Mutating a minibinder against an Arthrobacter CARDB domain-containing protein

The target is a CARDB domain-containing protein from an unclassified Arthrobacter, possibly a single domain of it.

Target sequence: MSGFLCSADKDGVWRGKASLTNVGAAANTYTVRFSVIRTGSQDVLGMKEESFTVAPGDSTDVAFASIYTSNASGLECVARVTAVPAAQSGSPAESPEGSPAESPDGS

Starting binder sequence: QHYVSVDEVVEKLLKGEPYEFEMNGFKVKAEIDEDEGVLKLLIVDIKEDDIIYLAYMLRGLSEREIEERVRRRIRYLLRFLESQ

A model of the two together, with the target as the first chain:
């Protein structure tokens, strides 16, 4: 993933974008999730996600115009991208719940 | 199965160097892209060939805040990998 940007504008609207390139040998379905969290509590305050199937060697751009709106301090944005082969994408993958970035289980 | 030190990873990242390691069947590459102001973590489950990519914005943070955030994220990453 390249070209990652995620920040609030002057009105407190969190916007995100990135470019995804499939460097693998098979088509993959990518799930992109942009989350705004409160750093200390790890609570997800707002989240947008979208899935894309990308052929080998191809790229796609991802953009979320409004993930969450807040001018509060102490917030941060995290992007998570997971991939499954397109032949398996008929079911939600049981991705590990323990992704270190976005687990609502902060302990 | 190598022991990976949070301090060692953070020190390399803050110097602008990528850090690569393997733990519990995962291959990890961590780096800070200073032009974009982003901490990037690429996590590959070697056996399943599954990929998790994480990006954390660091723009607008002081040097102390960057170190604190990077250290926190590396600590969480290592705890996640150890539990696998």
């Amino acid at each position: 993933m390249s070209g990652f940007l995620c920040s609030a504008d002057k009105d407190g609207v969190w916007r995100g974008k990135a470019s995804l390139t499939n460097v693998g040998a098979a088509a993959n379905t990518y799930t992109v999730r942009f989350s705004v969290i409160r750093t200390g509590s790890q609570d997800v305050l707002g989240m947008k996600e979208e899935s894309f199937t990308v052929a080998p060697g191809d790229s796609t751009d991802v953009a979320f115009a409004s993930i969450y709106t807040s001018n509060a301090s102490g917030l941060e944005c995290v992007a998570r991208v997971t991939a499954v082969p397109a032949a398996q994408s008929g079911s939600p993958a049981e991705s590990p719940e323990g992704s270190p970035a976005e687990s609502p289980d902060g302990s | 199965q190598h022991y990976v030190s949070v301090d060692e990873v953070v020190e390399k990242l803050l110097k602008g160097e990528p850090y690569e390691f393997e733990m519990n069947g995962f291959k990890v590459k961590a780096e800070i892209d200073e032009d974009e102001g982003v901490l990037k973590l690429l996590i590959v489950d070697i056996k399943e060939d599954d990929i998790i990519y994480l990006a954390y914005m660091l723009r607008g943070l002081s040097e102390r805040e960057i170190e604190e955030r990077v250290r926190r994220r590396i600590r969480y990453l290592l705890r996640f990998l150890e539990s696998q």

Every structure and outcome here is computed, and none has been measured.

What happens when the first trial makes Leu54→Trp + Met57→Asn in the binder's fourth strand? The pair is predicted to be tolerated, with no gain, and the starting design remains the parent sequence. Leu54 lies against target Arg80 and Ala101, whereas Trp54 meets Val78 in a shifted pose. Met57 covers target Phe4, Leu5 and Cys6, while the polar Asn57 finds no lasting partner. A gain at one position could be masking a loss at the other.

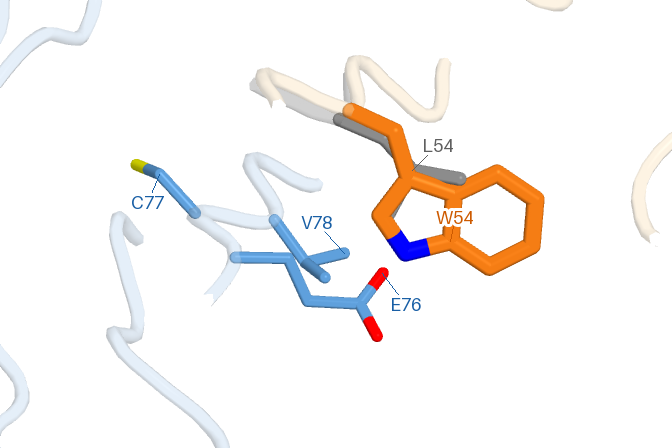
Leu54→Trp near target Glu76, Cys77 and Val78, with the old binder laid onto the new pose, the old side chain gray, the new one orange and target residues blue. Here and below, any dashes link polar atoms that lie close in one sampled model; a bond that most other predictions lack is treated as absent in the text.

How does Phe80→Trp fare in the binder's second helix? The modelled interface improves, and this variant becomes the parent sequence. Phe80 rests on Pro100 in the target's tail, and tryptophan adds Ser99. The broader ring probably offers the tail more surface, even though binder Arg69 loses its hydrogen bond to target Thr39.

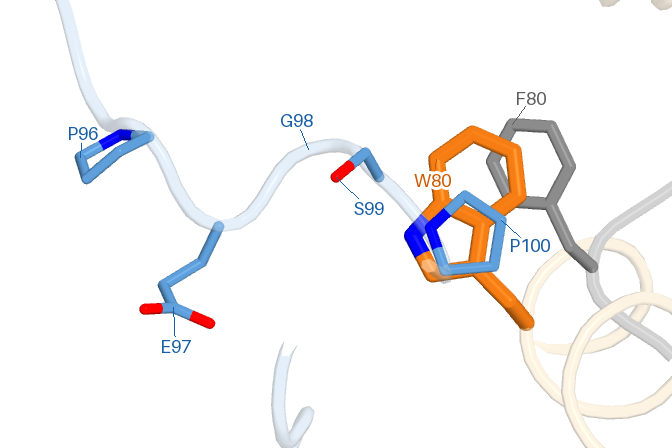
Phe80→Trp beside target residues Pro96 to Pro100.

What does Ile52→Val do in the fourth strand? The ranking is essentially unchanged, and the mutation is set aside. Both side chains touch target Thr82, so isoleucine's extra carbon seems dispensable. Hydrogen bonds from binder Ile51 to target Ala83 and from binder Tyr53 to target Met1 disappear at no evident net cost.

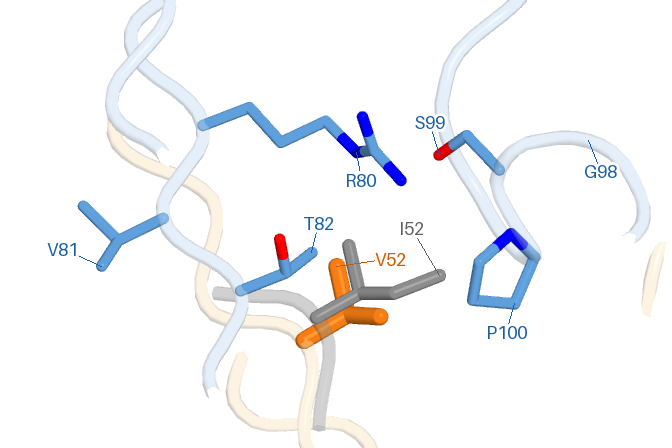
Ile52→Val with target Arg80, Val81 and Thr82.

What follows from Ala55→Lys, further along that strand? It is predicted to be severely damaging and is discarded. Ala55 sits against target Phe4 and forms a backbone hydrogen bond with Ala79, pairing a binder strand with a target strand. With lysine, the binder cannot be placed reliably. A plausible cause is the cost of burying a charge among nonpolar side chains.

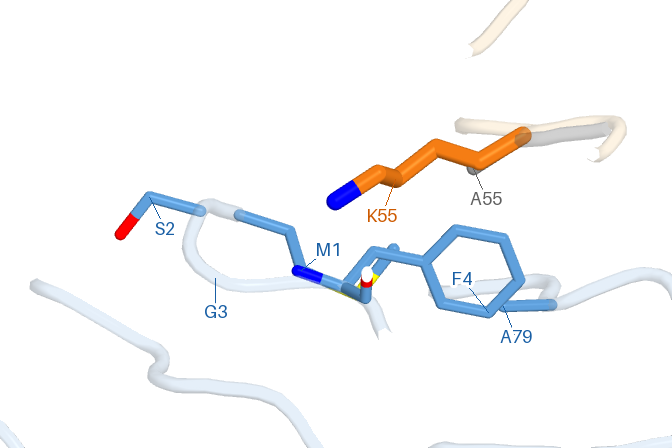
Ala55→Lys near target Met1, Phe4 and Ala79, with the variant laid onto the earlier design's pose.

How does the second helix respond to Arg73→Leu? The design ranks about level, and the parent sequence stays. Arg73 forms a hydrogen bond with target Gln42 and a salt bridge with Glu76, while leucine only grazes Gln42. Binder Tyr53 also loses its bond to target Met1. The arginine's polar contacts appear to add little overall, perhaps because water competes for them.

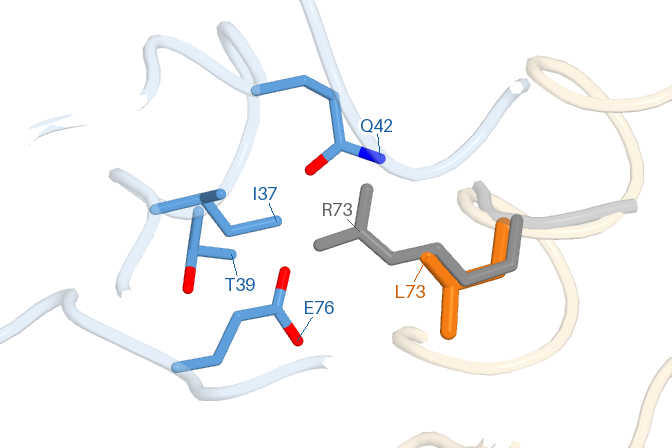
Arg73→Leu with target Thr39, Gln42 and Glu76.

And what of its neighbour, with Arg72→Asn? This is predicted to be neutral and is not kept. Arg72 only brushes target Thr39 and Gly40, so little is likely lost when the shorter asparagine makes no consistent contact. The bond from binder Tyr53 to target Met1 again drops out.

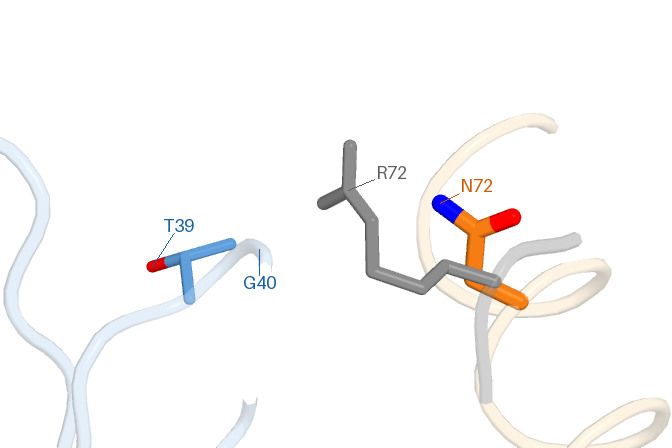
Arg72→Asn near target Thr39 and Gly40.

What is the effect of Glu36→Asp in a binder loop? The modelled interface holds steady, and the parent sequence keeps glutamate. Either acid makes a hydrogen bond to the backbone of target Gly3, suggesting that the loop can accommodate the shorter reach.

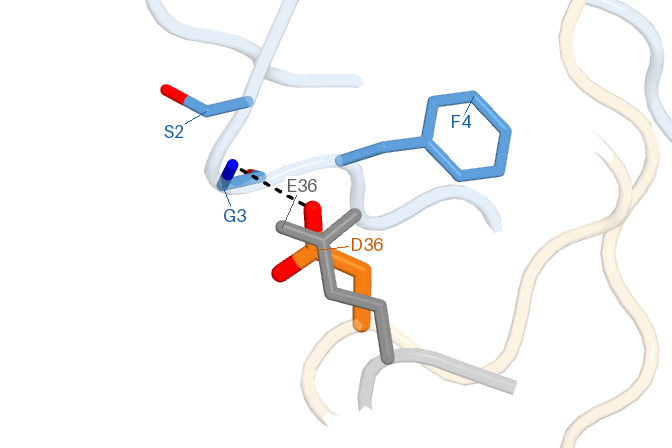
Glu36→Asp with target Ser2, Gly3 and Phe4.

Where does Met57→Ala leave the design? The modelled interface deteriorates, so methionine stays. Its long nonpolar side chain lies across target Phe4 and Leu5, whereas alanine scarcely reaches Phe4 and Cys77. Lost packing is a likely cause, with a caveat: Asn57 also gave up these contacts and was tolerated alongside Trp54. That second mutation or the shifted pose may have compensated.

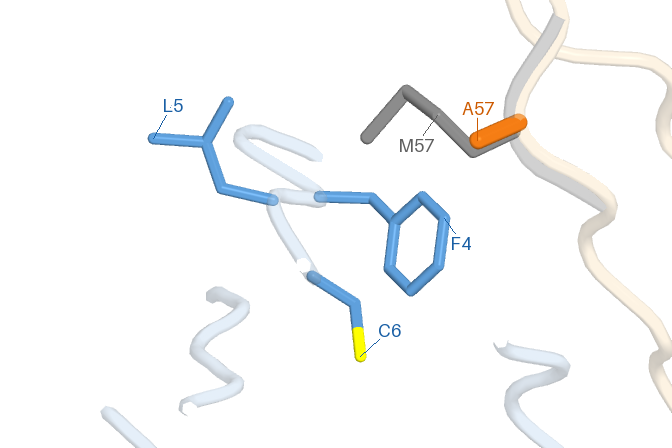
Met57→Ala beside target Phe4, Leu5 and Cys6.

What comes of Tyr76→His in the second helix? It ranks about the same and is not carried forward. Tyr76 touches target Gln42 and Pro104, while histidine keeps Pro104 and trades Gln42 for Gly106. Binder Ile43 and Leu54 also pick up Pro104, and Leu54 adds Asp105. These contacts bring no net benefit, possibly because a tail rich in proline, serine and glycine is flexible and rearranges easily.

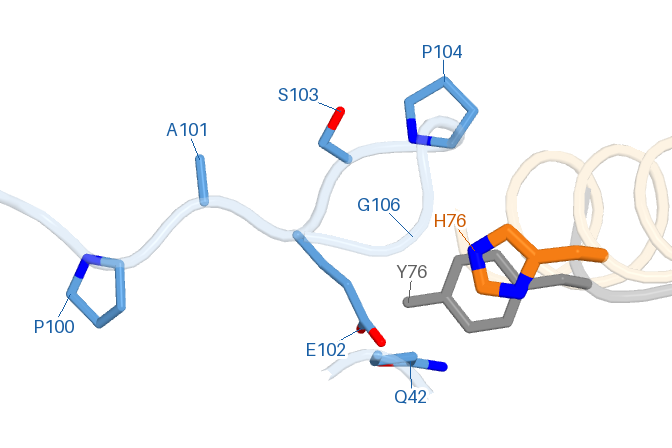
Tyr76→His with target Gln42, Pro104 and Gly106.

How is Ala55→Trp received in the fourth strand? It is predicted to be tolerated, without displacing the parent sequence. Tryptophan retains alanine's contact with target Phe4 and its backbone bond to Ala79, and spreads over Met1, Ala79 and Val81. Binder Arg73 gains a hydrogen bond to the backbone of target Thr39, but binder Tyr53 loses hold of Met1. Since so large a ring fits, lysine's problem was probably charge rather than size.

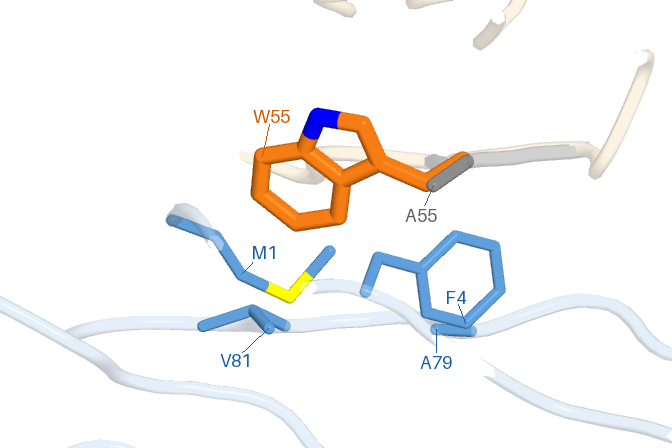
Ala55→Trp among target Met1, Phe4, Ala79 and Val81.

What does Tyr76→Phe do to the binder? The ranking hardly moves, and tyrosine is retained. Tyrosine's contacts with target Gln42 and Pro104 give way to faint ones with Gln42 and Pro100. Together with the histidine trial, this suggests that neither the hydroxyl nor the exact ring is critical.

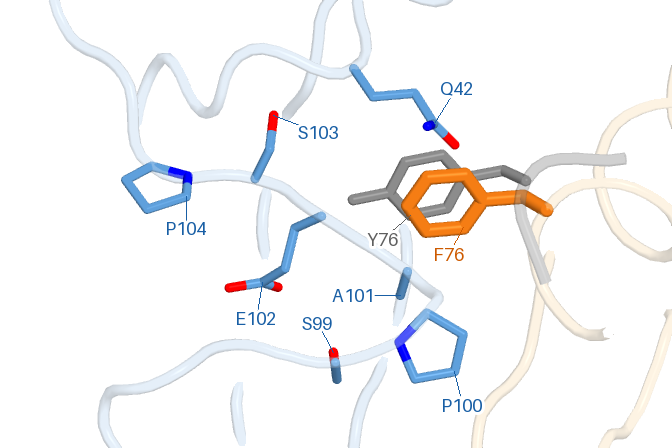
Tyr76→Phe with target Gln42, Pro100 and Pro104.

How does Ile51→Val perform in the fourth strand? It ranks higher and joins Trp80 in the parent sequence. Ile51 makes a backbone hydrogen bond with target Ala83, whereas valine has only glancing contact with Val81, Thr82 and Ala83. These contacts do not explain the gain.

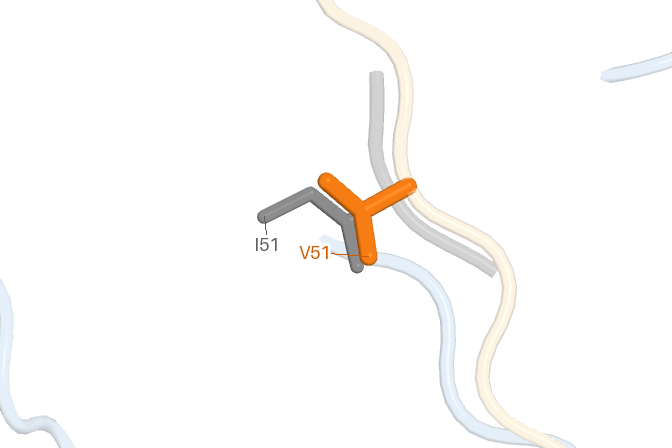
Ile51→Val, with no target residue close enough to be drawn.

What does the updated binder make of Ala55→Phe? The modelled interface neither improves nor deteriorates, so alanine remains. Like tryptophan, phenylalanine keeps the backbone bond to target Ala79 and extends the contact from Phe4 to Met1, Ala79 and Val81. Meanwhile, binder Tyr53 parts from target Met1, and binder Tyr76 from target Pro100. Both aromatic rings may simply take over Met1 from Tyr53, leaving little net gain.

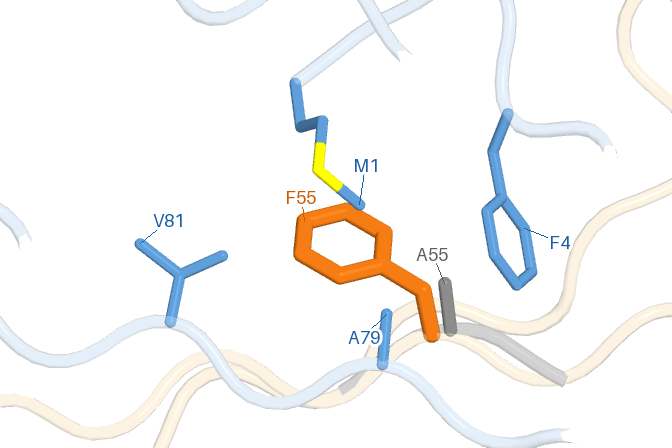
Ala55→Phe among target Met1, Phe4, Ala79 and Val81.

What results from Ala55→Ile + Arg73→Asn, spanning strand and helix? The combination is predicted to be advantageous, and both mutations enter the parent sequence. Ile55 preserves the contact with target Phe4 and the backbone bond to Ala79, and now also nestles against Ala79. Its branched, nonpolar side chain favors strands and may fill the space without crowding Tyr53.

Asn73 gives up arginine's hydrogen bonds to target Thr39 and Gln42 and its salt bridge with Glu76, keeping only a light touch on Glu76. Binder Arg69 also leaves target Thr39. Neither mutation is tried alone, so the credit belongs to the pair.

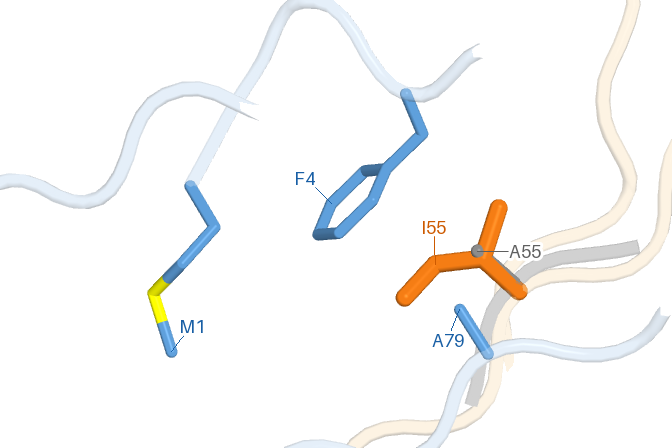
Ala55→Ile beside target Met1, Phe4 and Ala79.

What happens with Arg69→Lys in the second helix? The design ranks level with the parent sequence, which keeps arginine. Both side chains lie against target Glu76 and form a salt bridge with it, so either long, positively charged residue seems to serve.

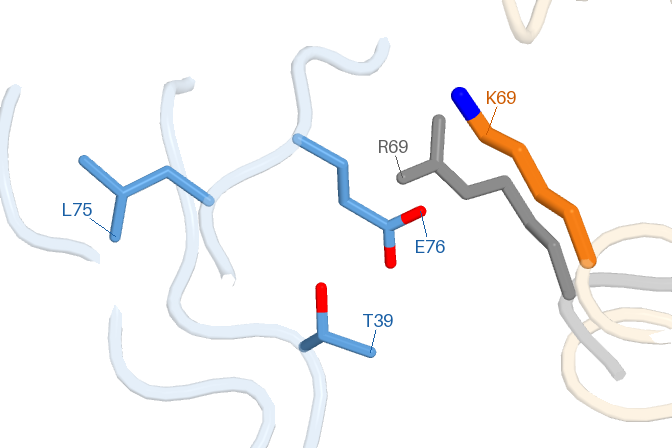
Arg69→Lys with target Thr39, Leu75 and Glu76.

How does Tyr56→Asn turn out in the fourth strand? It ranks far lower and is rejected. Tyr56 covers target Val78 and Ala101, and with asparagine the prediction yields no dependable binding arrangement. A small polar side chain probably cannot replace the ring's cover over Val78, and asparagine's weak preference for strands may add to the harm.

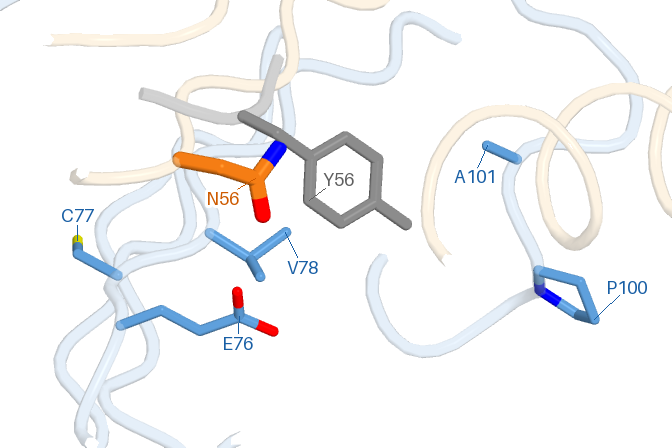
Tyr56→Asn with target Val78, Pro100 and Ala101.

What does Ile52→Glu bring to the same strand? The modelled interface improves, and the mutation is adopted. Ile52 touches target Arg80 and Thr82, and glutamate keeps both contacts while adding a salt bridge to Arg80. Binder Arg72 loses contact with target Thr39. Since valine made no difference here, the complementary charge is the likely source of the gain.

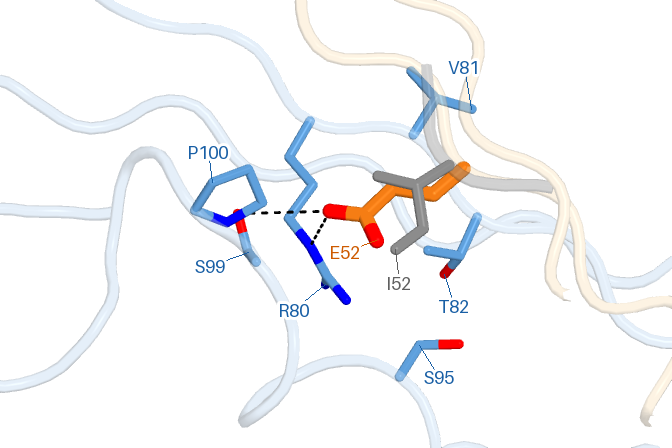
Ile52→Glu with target Arg80, Val81 and Thr82.

The best design overall carries Ile51→Val + Ile52→Glu + Ala55→Ile + Arg73→Asn + Phe80→Trp. It ranks far higher than the start, and its interface is predicted with confidence.

Final binder sequence: QHYVSVDEVVEKLLKGEPYEFEMNGFKVKAEIDEDEGVLKLLIVDIKEDDVEYLIYMLRGLSEREIEERVRRNIRYLLRWLESQ

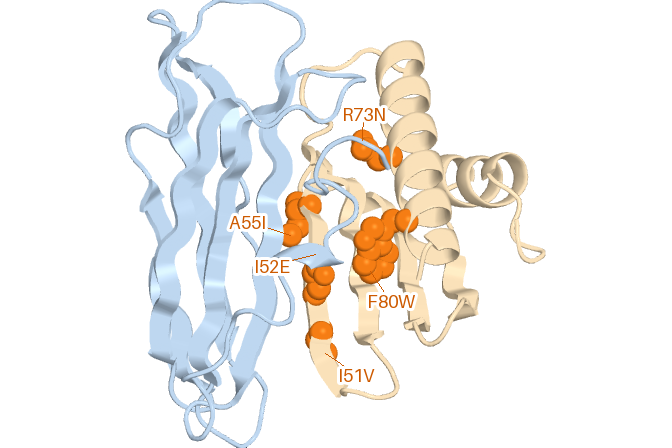
The whole final complex, with the target pale blue, the binder pale orange and the side chains that differ from the start as orange spheres.

For this target, the predictions favor a binder strand that pairs with the target's own, through backbone hydrogen bonds from binder Tyr53 to target Val81 and from binder Ile55 to target Ala79. Position 55 suits a nonpolar side chain facing target Phe4, with isoleucine, alongside Asn73, in the best design. Tyrosine at 56 covers target Val78, and methionine at 57 lies against target Phe4 and Cys6. Glutamate at 52 complements target Arg80, which binder Leu54 also touches.

Around this strand, the predictions accept either acid at binder position 36 for the backbone of target Gly3, and arginine or lysine at 69 for target Glu76. Positions 72, 73 and 76 tolerate the changes tried. Val51 and Trp80 are favored too, although neither is among the final design's main contacts. The changes to avoid are lysine at 55 and asparagine at 56 above all, followed by alanine at 57. Extra contacts alone, whether from a large ring at 55 or along the target's tail, are no guarantee of a better predicted interface.